The target is MLP-like protein 329 from Brassicales.

Target sequence: MATSGTYVTEVPLKGSADKHYKRWRDENHLFPDAIGHHIQGVTVHDGEWDSHEAIKIWNYTCDGKPEVFKERKEIDDENMVITFRGLEGHVMEQLKVYDLIYQFSQKSPDDIVCKITMIWEKRTDDSPEPSNYMKFLKSVVADMDEHVLKA

Starting nanobody, numbered sequentially along the chain: QVQLVESGGGLVQAGGSLRLSCAASGNSSRIVYGGWYRQTPGSQRELVATIFPPEYSPAGNTNYVDSVKGRFTISGDNAKNTVYLQMSSLKPEDTAVYYCNLYLSPSGSDRFYNYWGQGTQVTVSS

In silico complex, binder last:
């Protein structure tokens, strides 16, 4: 039974990698209106919406369970990568490491891929593996697709 | 030091009502998340109801497990740092220890903290 690991998955999306990247980099305030059944709220706790190392609080519903999550954002514009470093929240009661890495790549003029990488480590041996959270993240990325303007 | 004070549990006949309260004592704080959970012996703790303050959750602020929808109501009072669970039309199946879970953001702090109450027994007789 693994006590730490890395999940990686790819979600095919449409349109422009730049526009998807901007949504995840700067525009998380649009998430509740766009995908309110997944994300009920996002609040900037420290910094600004577009700041490297901004701290944000997410109110979301995963598997029918409403939860709160606090993260610190890291921006890598060169590689089109946004990282949310887990700080506090329900998921952090089970995991001492929970980092979410989103990378957007243009594959053709109208097709992109978002690669989701989750780095995780359990707090205790009896904590469940976070596969339900990866499934949730895939749904969030996929459902946001239709709300991002195409180039 | 914040402490959660739960109250309002007890014995009630089926069809009756109880109101649970969960108050945060100590320094001035804001509720970021409030939840009520319940547990019977030998089972995992089950979510019952949650509340996000409206300023944190414009797309929706309360949620309920299906078995209590229409019978239980969660609400909050930020002035008193208190979350309530109004329970109506109680059934024997609602018998459990009820636990409050709050995440609080203290004034002057850039962190928030998770707190659990001690639990209060609710017993519904048939």

All structures and binding outcomes here are computed, and none has been checked by experiment.

## Position 57: arginine

Q: Should arginine in place of the binder's Ser57 be avoided?

A: Yes, predicted binding drops relative to the parent sequence, meaning the best design so far. This CDR2 serine rests against the target's Gln40 and hydrogen-bonds to its backbone. The variant has no reliable pose, perhaps because arginine is too long for so close a contact.

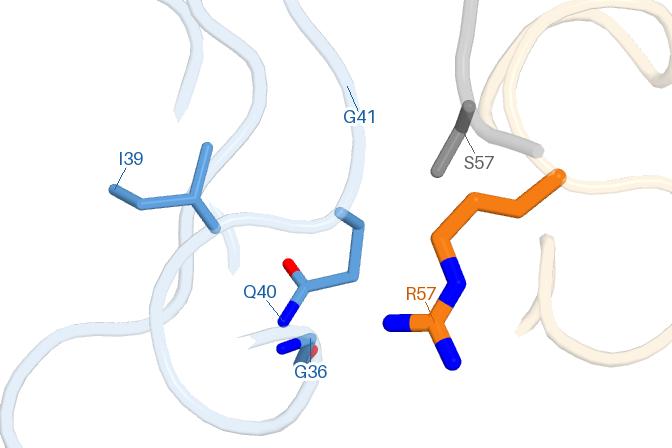
Arginine (orange) in place of Ser57 (gray), overlaid on the parent pose near target residues Ile39, Gln40 and Gly41 (blue). Throughout, dashed lines are the polar contacts of just the one model drawn; the text follows the consensus of the predictions, so the two can differ.

## Position 112: lysine

Q: Does lysine in place of the binder's Phe112 impair binding?

A: Yes, modelled binding is impaired. In CDR3, the ring lies against the target's Ile57, Val68, Lys70 and Glu88, while its backbone hydrogen-bonds to Glu88. Lysine leaves the pose uncertain, suggesting that charge suits this partly greasy patch poorly.

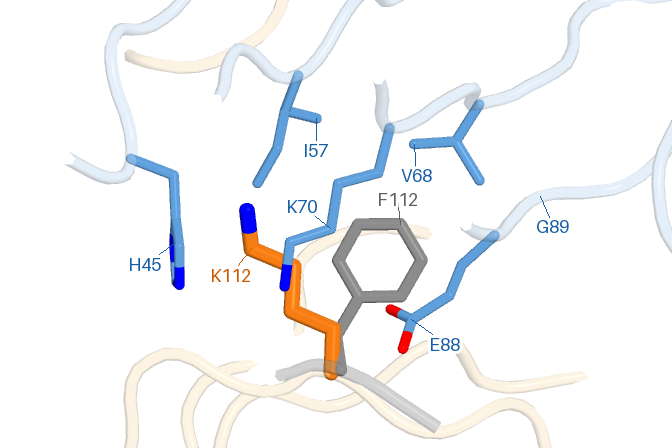
Lysine in place of Phe112, overlaid near target Val68, Lys70 and Glu88.

## Position 101: isoleucine

Q: What does isoleucine in place of the binder's Asn101 do to the strength of the complex?

A: It is predicted to weaken it. This CDR3 asparagine hydrogen-bonds to the target's His90, which isoleucine's side chain cannot do. That may matter, though no dependable pose emerges to show it.

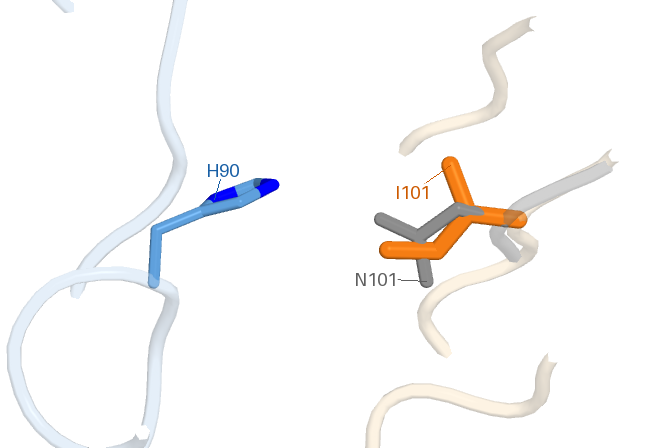
Isoleucine in place of Asn101, overlaid near target His90.

## Position 58: glutamine

Q: Would one anticipate weaker binding with glutamine in place of the binder's Pro58?

A: No, better binding is expected, and the mutation joins the parent sequence. Glutamine keeps proline's contact with the target's Pro32, adding a backbone-to-backbone hydrogen bond with Gln40 and a hydrogen bond to Val42's backbone. Unlike proline, it has backbone and side-chain hydrogen-bond donors, which probably outweigh the binder's Ala59 no longer packing against Gln40.

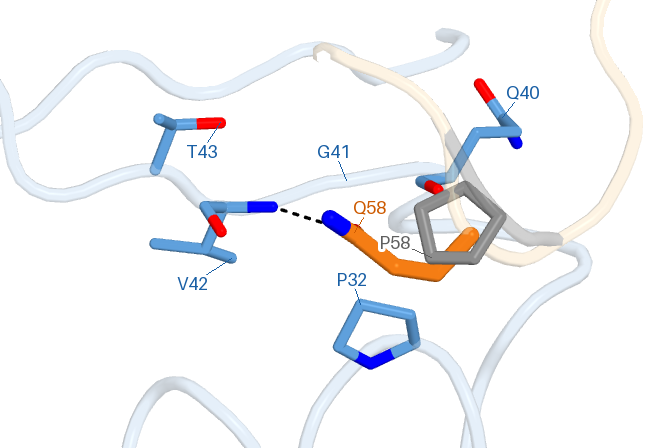
Glutamine in place of Pro58, beside target Pro32, Gln40 and Val42.

## Position 112: glutamine

Q: Which way does affinity move with glutamine in place of the binder's Phe112?

A: Sharply downward, in the prediction. The parent's ring now covers the target's Val68, Lys70 and Glu88, whereas the variant finds no convincing pose. Even an uncharged polar group seems a poor substitute.

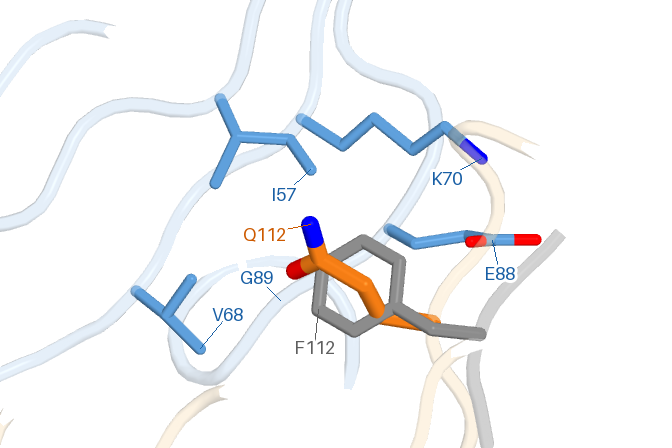
Glutamine in place of Phe112, overlaid near target Val68, Lys70 and Glu88.

## Position 112: leucine

Q: Should leucine in place of the binder's Phe112 be avoided?

A: No, it greatly boosts predicted binding and is carried forward. Leucine meets the same target residues, Val68, Lys70 and Glu88, although the backbone hydrogen bond to Glu88 disappears. The contacts do not explain so large a gain. A smaller hydrophobic group may simply fit better against valine and the carbon stems of the charged pair.

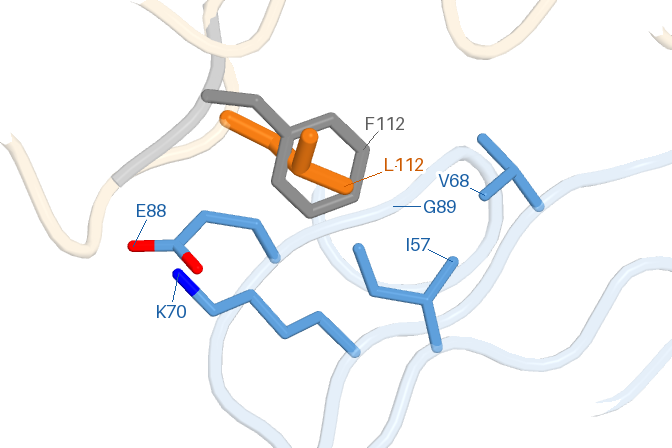
Leucine in place of Phe112, beside target Val68, Lys70 and Glu88.

## Position 59: histidine

Q: Does histidine in place of the binder's Ala59 impair binding?

A: No, computed binding stays about level, and the parent sequence keeps alanine. Alanine touches the target's Pro32 and pairs backbones with Gln40, while histidine makes no lasting contact.

Neighbouring CDR2 residues may compensate. Gln58 switches a hydrogen bond from the target's Val42 to Asp33, and Ser57 trades its bond to Gln40 for packing. The binder's Phe52 gains target Tyr60, while its Tyr56 loses target Ile57.

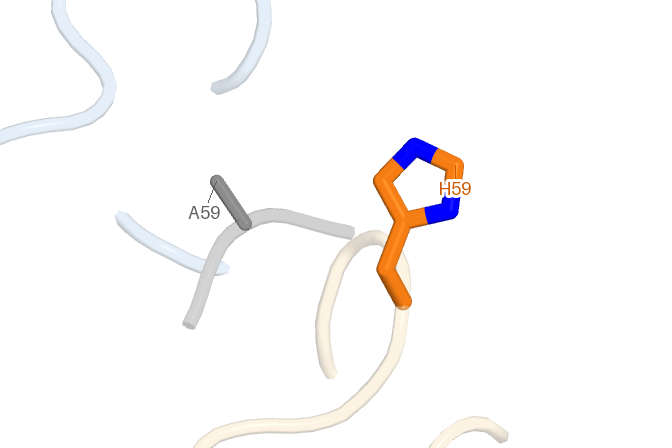
Histidine in place of Ala59, with the parent overlaid on the new pose and no target residue near enough to draw.

## Position 50: isoleucine

Q: What does isoleucine in place of the binder's Thr50 do to the strength of the complex?

A: It weakens the modelled complex greatly. This CDR2 threonine sits against the target's Pro66. Isoleucine might seem a natural partner for proline, but it yields no trustworthy pose. Extra bulk or the missing hydroxyl could be responsible.

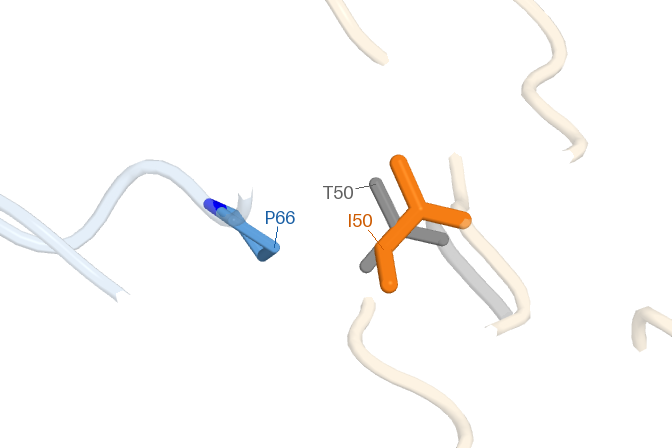
Isoleucine in place of Thr50, beside target Pro66.

## Position 52: arginine

Q: Would one anticipate weaker binding with arginine in place of the binder's Phe52?

A: Yes, much weaker binding is predicted. This CDR2 ring packs against the target's Gln40, Asn59, Pro66 and Glu67. Arginine still packs against Asn59 and Pro66, and hydrogen-bonds to Gln40, Asn59 and the backbones of Tyr60 and Glu67.

The binder's Tyr33 and Leu47 also gain contact with Pro66, but its Val32, Tyr56 and Ser57 each lose an interaction. The new hydrogen bonds apparently cannot replace a broad nonpolar face.

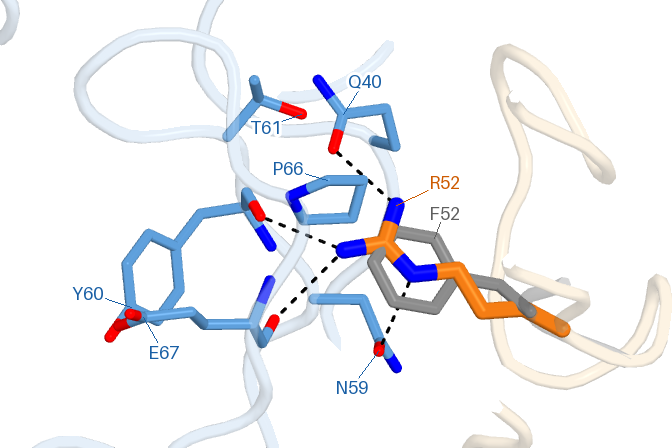
Arginine in place of Phe52, among target Gln40, Asn59, Tyr60, Pro66 and Glu67.

## Position 105: leucine

Q: Which way does affinity move with leucine in place of the binder's Ser105?

A: Predicted affinity moves upward, and leucine enters the parent sequence. Serine in CDR3 only grazes the target's His45, whereas leucine packs against it, plausibly burying more surface. The binder's Leu112 also recovers the backbone hydrogen bond to target Glu88.

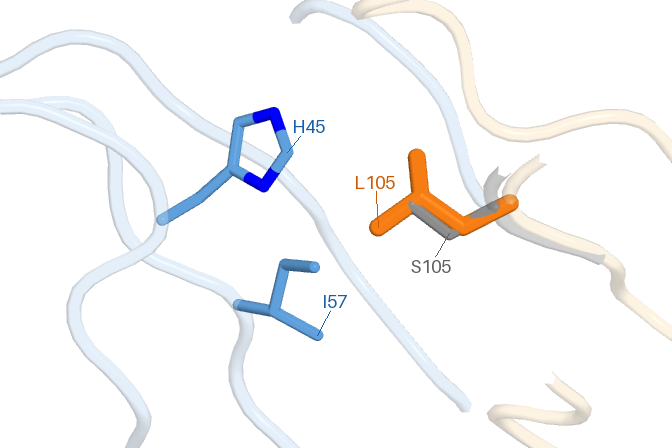
Leucine in place of Ser105, near target His45 and Ile57.

## Position 52: histidine

Q: Should histidine in place of the binder's Phe52 be avoided?

A: Yes, computed binding drops steeply. Histidine retains packing against the target's Gln40, Asn59 and Pro66 and adds a hydrogen bond to Asn59, but loses Glu67. As with arginine, polar bonding seems a poor trade for phenylalanine's hydrophobic surface.

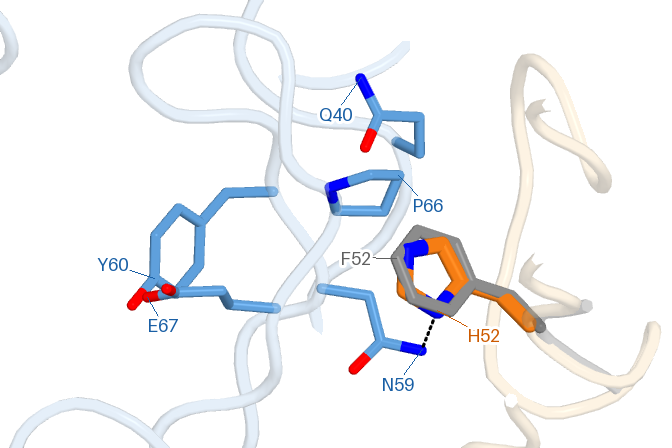
Histidine in place of Phe52, among target Gln40, Asn59, Pro66 and Glu67.

## Position 50: proline

Q: Does proline in place of the binder's Thr50 impair binding?

A: Yes, predicted binding is severely impaired. Contact with the target's Pro66 survives, but the binder's Gln58 loses its hold on target Pro32, Gln40 and Val42. Together with the isoleucine result, this suggests that threonine's shape or hydrogen bonding helps position CDR2.

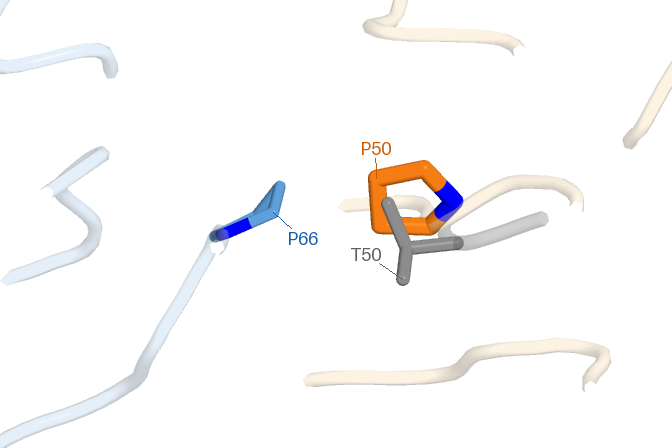
Proline in place of Thr50, beside target Pro66.

## Position 33: histidine

Q: What does histidine in place of the binder's Tyr33 do to the strength of the complex?

A: It is predicted to weaken it greatly. Both rings pack against the target's Val68 and His90 from CDR1, and histidine even adds a hydrogen bond to Pro66's backbone. The contacts leave the drop unexplained, though a smaller, more polar ring may cover this surface less well.

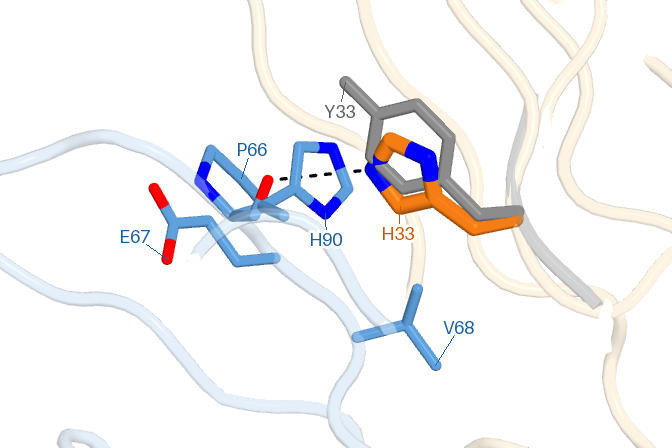
Histidine in place of Tyr33, near target Pro66, Val68 and His90.

## Position 56: leucine

Q: Would one anticipate weaker binding with leucine in place of the binder's Tyr56?

A: Yes, weaker binding is expected. The CDR2 tyrosine spans the target's Thr43 and Ile57, while leucine reaches only Thr43. The binder's Gln58 also loses its bond to target Val42, and Ala59 shifts from target Pro32 to Gly36. Tyrosine's reach probably steadies the loop.

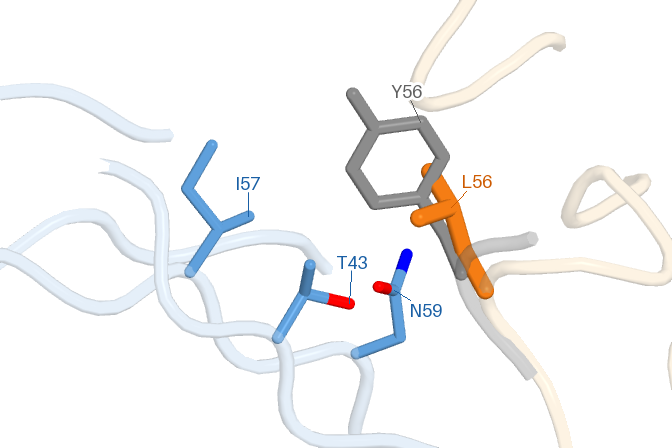
Leucine in place of Tyr56, near target Thr43 and Ile57.

## Position 112: glycine

Q: Which way does affinity move with glycine in place of the binder's Leu112?

A: Modelled affinity falls a long way. Glycine gives up the target's Val68 and the bond to Glu88, merely brushing Lys70 and Glu88. The binder's Phe52 loses target Glu67, and its Tyr103 loses target Gly89 and a bond to His90's backbone. Leucine's bulk appears to support contacts beyond its own.

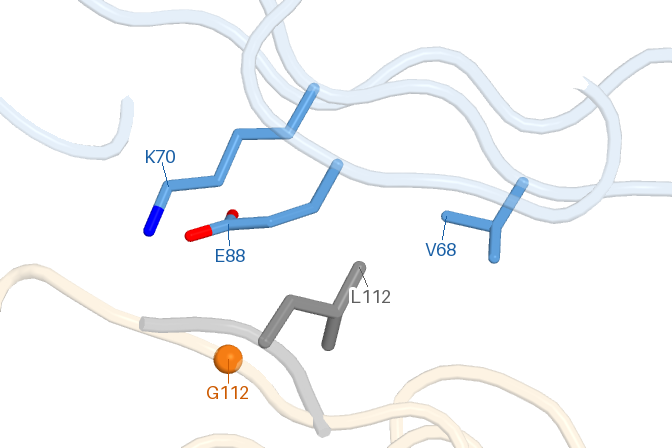
Glycine in place of Leu112, near target Val68, Lys70 and Glu88.

## What this target wants

The best design carries Gln58, Leu105 and Leu112. It has a confidently modelled interface and is predicted to bind far better than the starting nanobody.

Final sequence: QVQLVESGGGLVQAGGSLRLSCAASGNSSRIVYGGWYRQTPGSQRELVATIFPPEYSQAGNTNYVDSVKGRFTISGDNAKNTVYLQMSSLKPEDTAVYYCNLYLLPSGSDRLYNYWGQGTQVTVSS

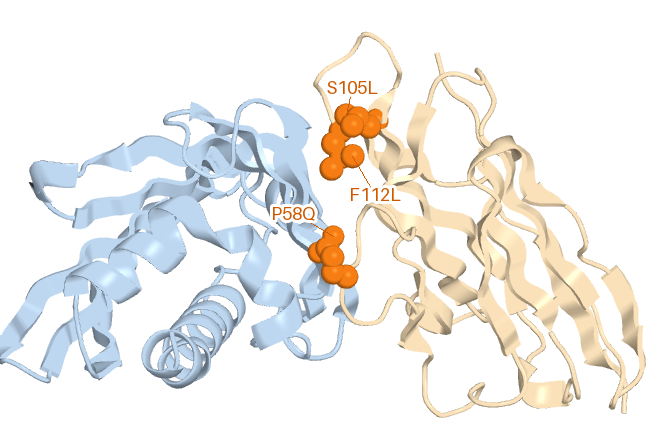
The final complex, with the target pale blue, the binder pale orange and the mutated side chains as orange spheres.

The predictions favor hydrophobic packing from CDR3: leucine at binder position 112 against the target's Val68, Lys70 and Glu88, and leucine at 105 against His45. They also favor keeping the binder's aromatics, with Tyr33 on target Val68 and His90, Phe52 around Asn59 and Pro66, and Tyr56 across Thr43 and Ile57.

Along the target's Gln40 to Val42 strand, the preference is for backbone hydrogen bonds from the binder's Ser57 and Gln58, while position 59 tolerates alanine or histidine. The binder's Thr50 is best retained, as is Asn101, although the latter makes no steady contact in the final model. The binder's Tyr103, Asp110, Arg111 and Asn114 also contact the target, with Arg111 forming a salt bridge to Glu88, but none was varied.

The predictions disfavor polar side chains or glycine at binder position 112, arginine at 57, and smaller or more polar replacements for the aromatics at 33, 52 and 56, even when these add hydrogen bonds.